Biochemist: The target is a DUF4251 domain-containing protein from Bacteroidota.

Target sequence: MKTGILALITTAIVLSACSASSSTAKKEKNAAAFEQTASLIENGNYLFTVRSASPSGGKTIQITSEYTLKASDGNFEAHLPYFGRAYSGGYGESQSVEFNGEPEDLEIARKENKNNISVSFTIKSGSDQYTVNLVVGASGYGTLTISNPKKQSITYYGLASELKD

Starting minibinder: MRNLSLRELFEIIKRLVRAIRRTKDENDREKLFETLNFYRDILKERFGQELVQDLDIYIEEVIYADDEDAFEELEEFMEEELEEDQ

Folding the sequences together gives this model.
Amino acid sequence: MKTGILALITTAIVLSACSASSSTAKKEKNAAAFEQTASLIENGNYLFTVRSASPSGGKTIQITSEYTLKASDGNFEAHLPYFGRAYSGGYGESQSVEFNGEPEDLEIARKENKNNISVSFTIKSGSDQYTVNLVVGASGYGTLTISNPKKQSITYYGLASELKD
Amino acid sequence: MRNLSLRELFEIIKRLVRAIRRTKDENDREKLFETLNFYRDILKERFGQELVQDLDIYIEEVIYADDEDAFEELEEFMEEELEEDQ
Repeated sequence: MKTGILALITTAIVLSACSASSSTAKKEKNAAAFEQTASLIENGNYLFTVRSASPSGGKTIQITSEYTLKASDGNFEAHLPYFGRAYSGGYGESQSVEFNGEPEDLEIARKENKNNISVSFTIKSGSDQYTVNLVVGASGYGTLTISNPKKQSITYYGLASELKD
Repeated sequence: MRNLSLRELFEIIKRLVRAIRRTKDENDREKLFETLNFYRDILKERFGQELVQDLDIYIEEVIYADDEDAFEELEEFMEEELEEDQ
């Protein structure tokens, strides 16, 4: 999020501003932020760092350890926790969503009127097949929904950023 | 007992998000998130996953981002969706 930077930039420009409309200036700044984020996602080299997760119909779980989805040169790698206890009826089951490979049916689409970009694909990991849907807004915040035919879906919430060098 | 309208669901969610932002007690926040998830599931079932995914980006910003405009952006998104639905 660039809120602090936007405030500083606004201060630096204030001398020349006859504000025609603050809502118009805000829309232009949001569109520029979206272009940066959309370009990051379209370039295919980014990290989505998870901050919380919500199993379908379950409680939101805060995540303090580093769990990520990484996109790198046509490859998607994920190491994410899966929380099935509330829906397994006492399984006590704790699993991970793990994959590392090339996606199938990859679609990347901008939603210009909503200032977000979506990434969807399927990917195999051993005998598992995951359906993955990532939506990222102009700020870099986003949602990652992962499903498997044999398990209820889970939504992760987090932030997209550039890969570290 | 009637199905809530999209506007009524959005008003409930907006109040929940504001309450989550203001609430410091961890147990109370957990219950508020649980209630929010209940209404998210209703939205998903009746209005589709895509709407909820778009909405969740704004909710995330209000709850977690240090962005003073986040709540107004959430409200603007909601009003735009209500115009398209109507």

Structural biologist: All structures and binding changes here are predictions, not measurements.

Biochemist: With the starting binder as the template, what does glutamine in place of its Glu30 do?

Structural biologist: Glu30, in helix 2, forms a salt bridge with target Lys59. Predicted binding is about the same. Glutamine hydrogen-bonds to the target's Thr60 backbone instead, perhaps an even trade, while two binder salt bridges to target Lys26 disappear.

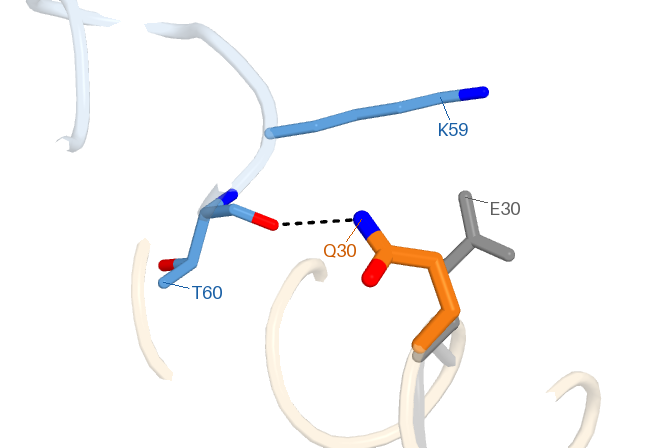
Glutamine in place of Glu30 beside target Lys59 and Thr60, with the old side chain gray, the new orange and target residues blue. These views use one predicted model apiece and draw its polar contacts as dashes; the discussion ignores those that don't recur across predictions.

Biochemist: And phenylalanine in place of Asp54, in helix 3?

Structural biologist: Asp54 pairs with target Lys111 and hydrogen-bonds to Asn116. This candidate is predicted to bind worse. The ring lies against both, plus Lys114 and Val135, but packing probably cannot replace those polar bonds.

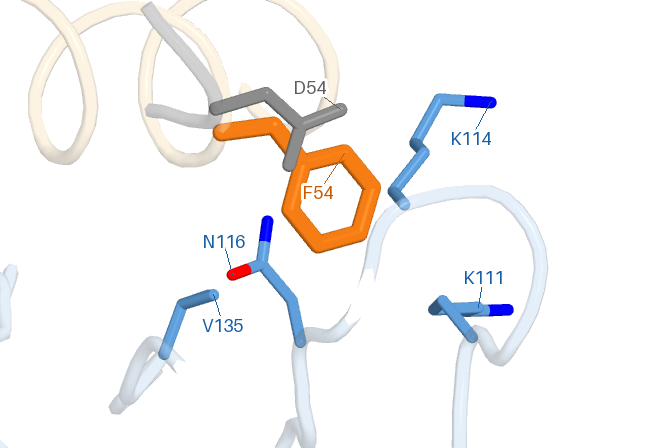
Phenylalanine in place of Asp54, with target Lys111, Lys114, Asn116 and Val135.

Biochemist: What about asparagine in place of Phe77, in helix 4?

Structural biologist: Phe77 only grazes target Lys114. The modelled interaction gets weaker. Asparagine makes little contact either, and salt bridges rearrange elsewhere, leaving no clear cause.

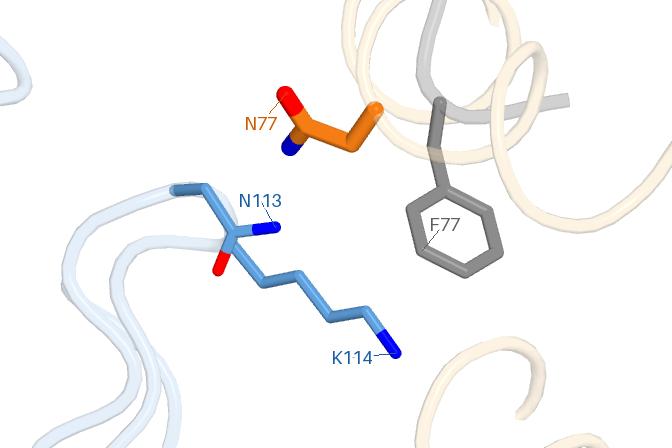
Asparagine in place of Phe77, with target Asn113 and Lys114.

Biochemist: Aspartate in place of Glu72?

Structural biologist: Glu72, also in helix 4, forms a salt bridge with target Lys26. Predicted binding hardly changes. The shorter acid loses that bridge, as does binder Glu76, suggesting both are dispensable.

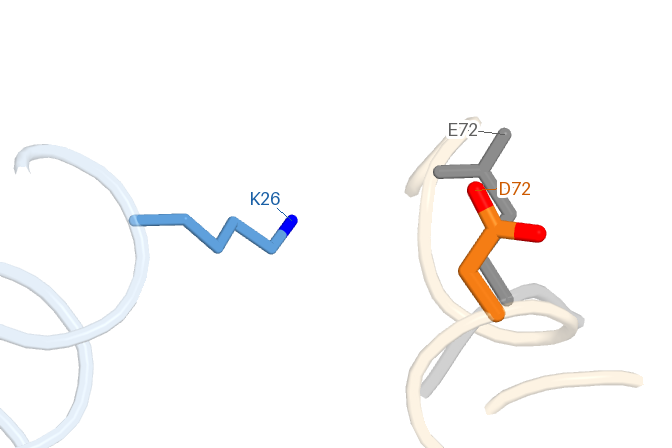
Aspartate in place of Glu72, with target Lys26.

Biochemist: How does leucine in place of Ala65 fare?

Structural biologist: Ala65, in helix 3, rests against target Tyr141. The modelled interaction stays about level. Leucine touches the same ring, and gains and losses elsewhere may cancel.

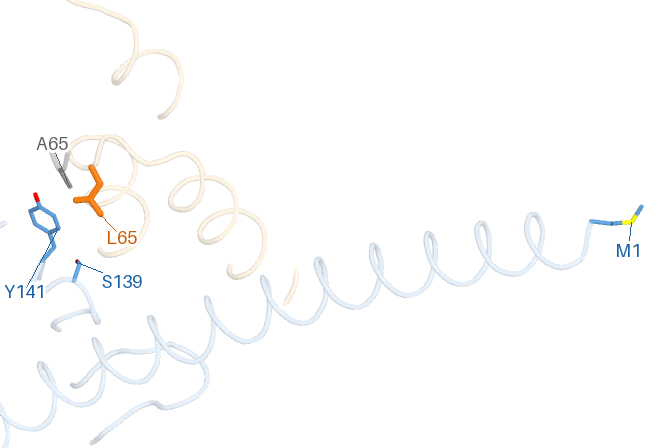
Leucine in place of Ala65, with target Ser139 and Tyr141.

Biochemist: And glycine in place of Ala65?

Structural biologist: That removes the methyl group touching target Tyr141. Predicted binding is essentially unchanged. Glycine hardly reaches the ring, so this contact seems to matter little.

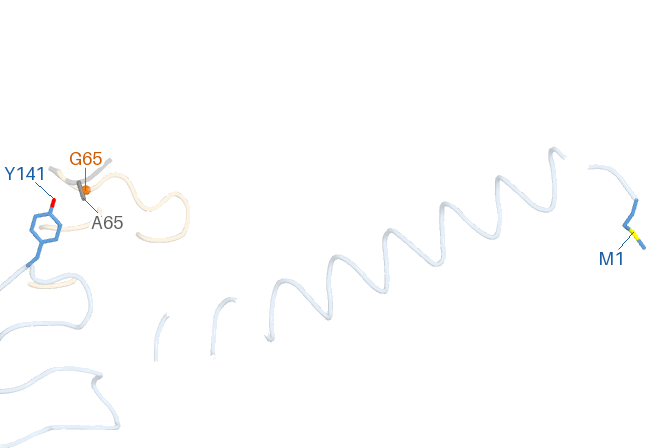
Glycine in place of Ala65, with target Tyr141.

Biochemist: What does aspartate in place of Glu68 do?

Structural biologist: Glu68, in helix 4, has no lasting contact with the target. The candidate is predicted to bind about as well. Aspartate has none either, which probably explains it.

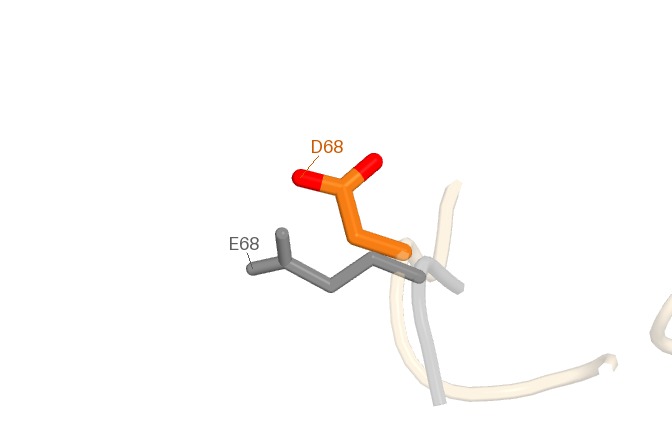
Aspartate in place of Glu68, with no target residue close enough to draw.

Biochemist: What about aspartate in place of Glu60?

Structural biologist: Glu60, in helix 3, lies against target Tyr141 and Tyr157. Predicted binding is weaker. No reliable bound arrangement emerges, but since the charge is unchanged, glutamate's length may matter.

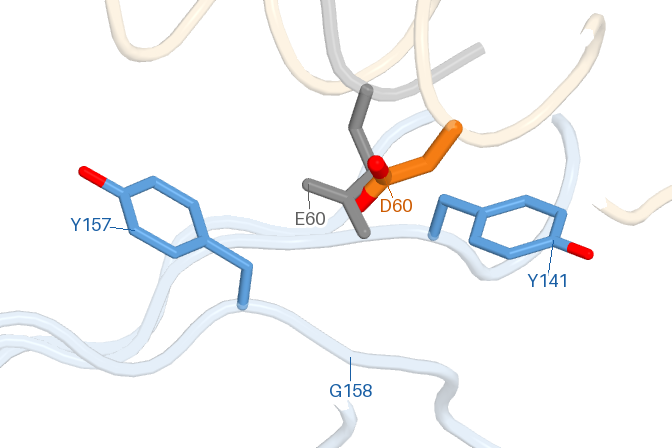
Aspartate in place of Glu60, with target Tyr141, Tyr157 and Gly158.

Biochemist: And arginine in place of Glu60?

Structural biologist: That puts a longer, positive side chain where glutamate meets the two target tyrosines. The modelled interaction gets far weaker. The placement is again uncertain, though arginine might crowd the site or repel target Arg51.

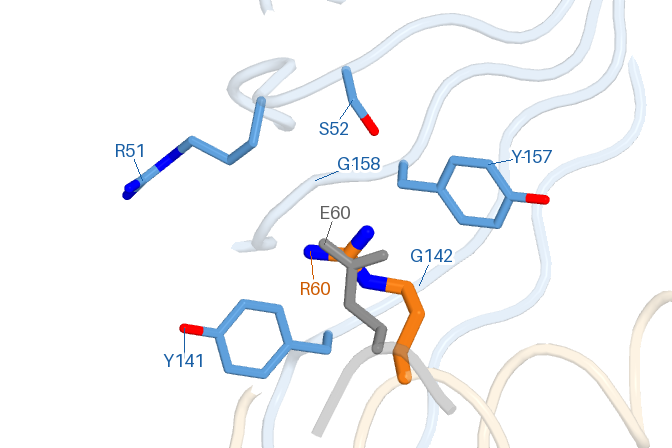
Arginine in place of Glu60, with target Arg51, Tyr141 and Tyr157.

Biochemist: How about arginine in place of Glu50?

Structural biologist: Glu50, in helix 3, pairs with target Lys111. Predicted binding holds roughly steady. Arginine sits near that like charge but hydrogen-bonds to target Asn116, and binder Glu60 gains a salt bridge with target Arg51, possibly compensating.

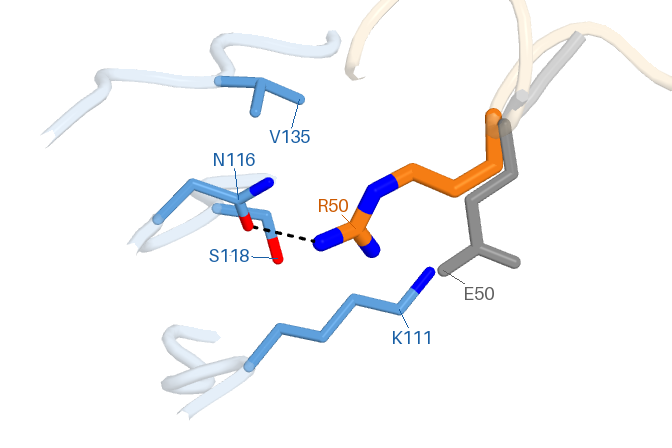
Arginine in place of Glu50, with target Lys111 and Asn116.

Biochemist: What about alanine in place of Ile57, phenylalanine in place of Glu60, aspartate in place of Glu68 and valine in place of Leu82?

Structural biologist: Ile57, in helix 3, nestles against target Asn116, Val135, Val136 and Gly137. Glu60 meets the tyrosines, while Glu68 and Leu82 have no steady partners. The candidate is predicted to bind worse. Phenylalanine keeps the tyrosine contacts, but alanine only skims its patch. Lost packing is a plausible cause, though the swaps are not separated.

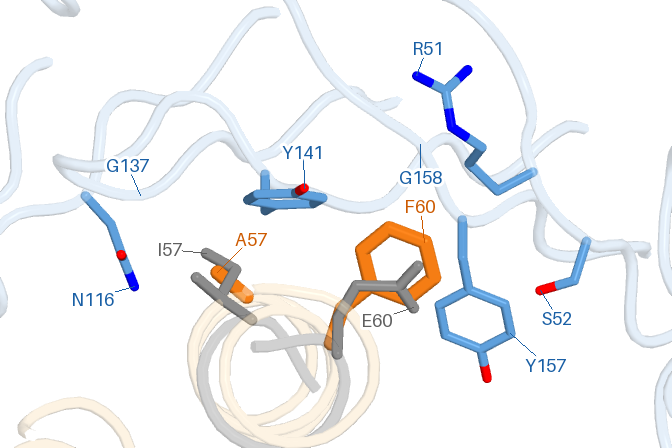
Alanine in place of Ile57 and phenylalanine in place of Glu60, with target Asn116, Gly137, Tyr141 and Tyr157.

Biochemist: And methionine in place of Ile57, alone?

Structural biologist: Isoleucine covers that same patch of target strand. Predicted binding is far weaker, with no trustworthy arrangement to inspect. Both residues are hydrophobic, so the site may need isoleucine's branched shape.

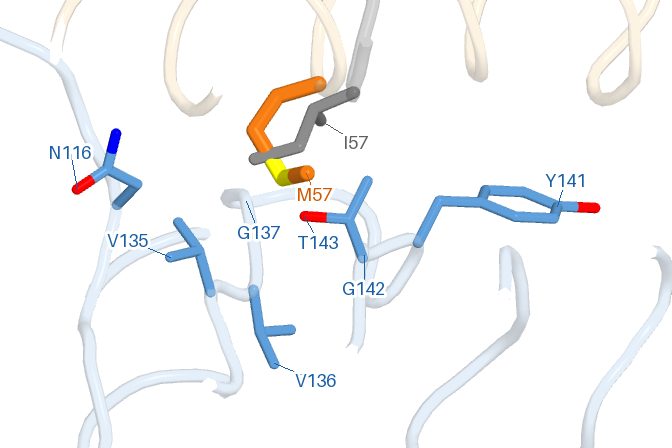
Methionine in place of Ile57, with target Asn116, Val135, Val136 and Gly137.

Biochemist: What of lysine in place of Gln53, tyrosine in place of Glu73, glutamine in place of Phe77 and aspartate in place of Glu84?

Structural biologist: Gln53, in helix 3, hydrogen-bonds to target Asn133 and touches Val135. From helix 4, Glu73 leans on target Lys26, while Phe77 grazes Lys114 and Glu84 pairs with it. The modelled interaction gets weaker. The complex is too uncertain to show new contacts, and no single swap can be blamed.

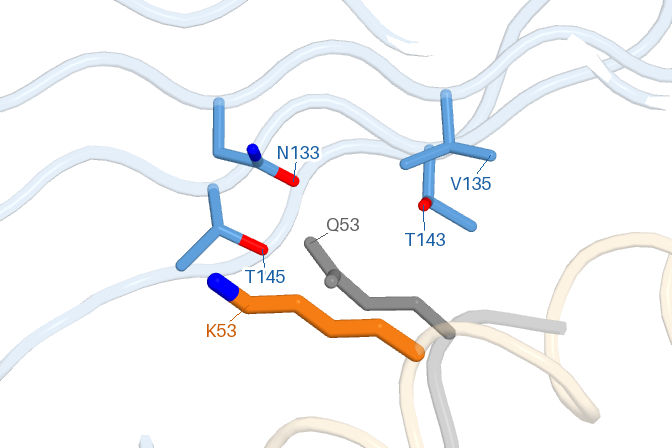
Lysine in place of Gln53, with target Asn133, Val135, Thr143 and Thr145.

Biochemist: Lysine in place of Glu73?

Structural biologist: Glu73 rests against target Lys26. Predicted binding is much the same. The new lysine merely brushes target Asn30, again suggesting that the Lys26 contacts contribute little.

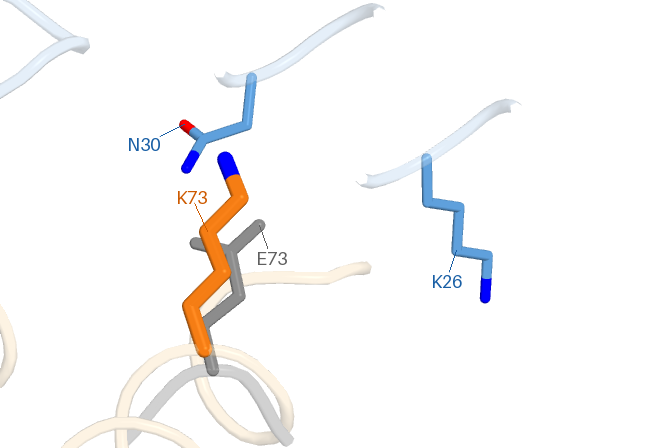
Lysine in place of Glu73, with target Lys26 and Asn30.

Biochemist: What about asparagine in place of Glu34, histidine in place of Asn37, glutamate in place of Asp41 and proline in place of Glu61?

Structural biologist: The first three, in helix 2, face a target loop. Glu34 touches Lys59, Asn37 hydrogen-bonds to Thr60 and the Gly58 backbone, and Asp41 to the Gly57 backbone. Binder Glu61, in helix 3, hydrogen-bonds to target Ser139 and touches Tyr141.

This candidate is predicted to bind better and becomes the template. Asn34 adds a hydrogen bond to the target's Thr60 backbone. His37 lies against target Ser54 and bonds to the Pro55 and Gly58 backbones. Glu41 makes little contact, and Pro61 keeps the packing without the hydrogen bond. A better grip on the loop may be responsible, but no swap earns individual credit.

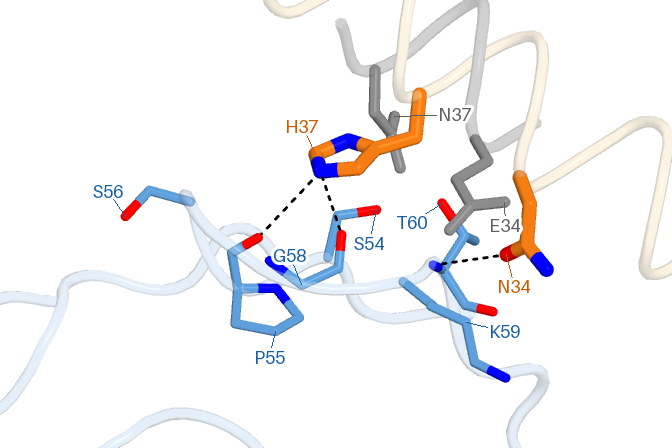
Histidine in place of Asn37 and asparagine in place of Glu34, with target Ser54, Pro55, Gly58, Lys59 and Thr60.

Biochemist: On this template, what does glutamine in place of Glu30 do?

Structural biologist: Here Glu30 scarcely reaches target Lys59. Predicted binding is stronger, and the swap is carried forward. Glutamine again hydrogen-bonds to the target's Thr60 backbone, but now gives up no salt bridge at this position, which may explain why the same swap was neutral before.

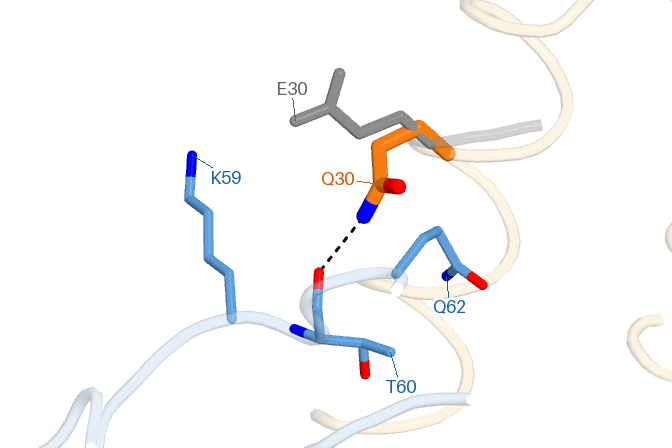
Glutamine in place of Glu30, with target Lys59, Thr60 and Gln62.

Biochemist: And valine in place of Phe77?

Structural biologist: Phe77 still only grazes target Lys114. The modelled interaction gets stronger, making this the template. Valine has no steady target contact, so the effect is probably indirect. Binder Glu60 gains contact with target Gly142, and binder Tyr64 a hydrogen bond to target Ser52, though other contacts vanish. Given asparagine's result, a small nonpolar residue may suit the binder's own packing here.

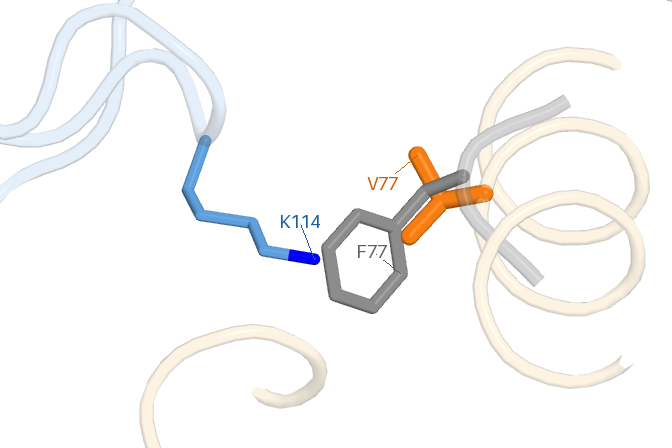
Valine in place of Phe77, with target Lys114.

Biochemist: What about leucine in place of His37, serine in place of Glu60, histidine in place of Tyr64 and proline in place of Glu84?

Structural biologist: His37 holds the target loop, and Glu60 lies against target Tyr141, Gly142 and Tyr157 while bonding to the Gly158 backbone. Tyr64 meets target Arg51, Ser52 and Tyr141, and Glu84 pairs with target Lys114. The candidate is predicted to bind far worse, so the template stays. No dependable arrangement emerges. Several anchors change together, and their shares are unknown.

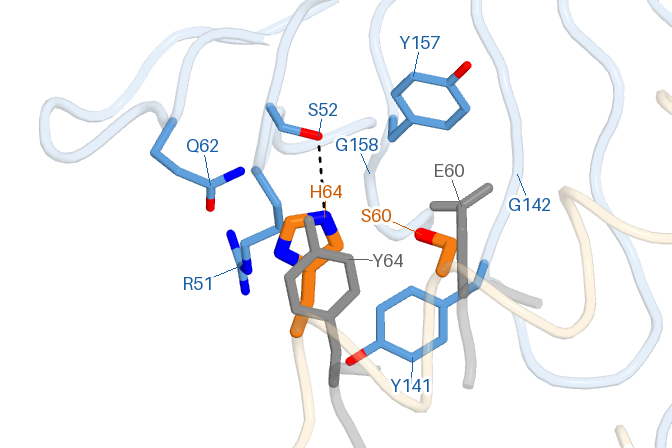
Histidine in place of Tyr64 and serine in place of Glu60, with target Arg51, Ser52, Tyr141 and Tyr157.

Biochemist: Which design comes out best overall?

Structural biologist: The one carrying Gln30, Asn34, His37, Glu41, Pro61 and Val77. It is predicted to bind far better than the starting binder, with a confidently modelled interface.

Its sequence: MRNLSLRELFEIIKRLVRAIRRTKDENDRQKLFNTLHFYREILKERFGQELVQDLDIYIEPVIYADDEDAFEELEEVMEEELEEDQ

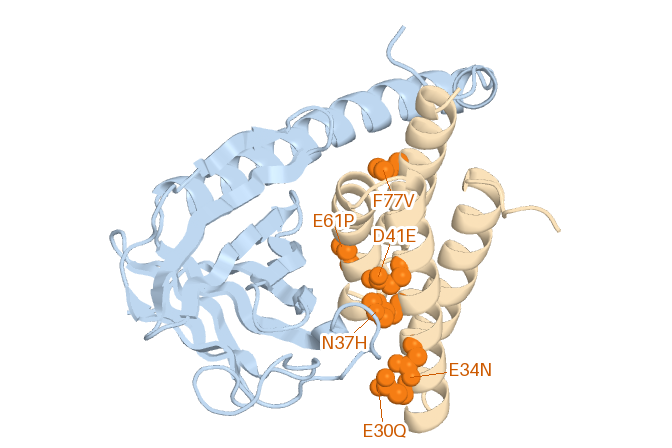
The whole final complex, with the target pale blue, the binder pale orange and side chains that differ from the start as orange spheres.

Biochemist: So what does this target want from a binder?

Structural biologist: In binder helix 3, the predictions favor branched Ile57 against target Asn116 and Gly137, Glu60 against target Tyr141 and Tyr157, and Asp54 bonded to target Lys111 and Asn116. Binder Gln53 and Tyr64 add contacts, but neither is swapped alone.

In helix 2, they favor hydrogen-bonding side chains that reach the target's backbone from Pro55 to Thr60. Gln30 helps alongside Asn34 and His37, whose own support comes only from a group of swaps. Binder position 77 fares best with valine, while positions 50, 65, 68, 72 and 73 tolerate the changes tried.

The predictions argue against phenylalanine at 54, methionine at 57, aspartate or arginine at 60 and asparagine at 77, and they give little reason to pursue salt bridges with target Lys26.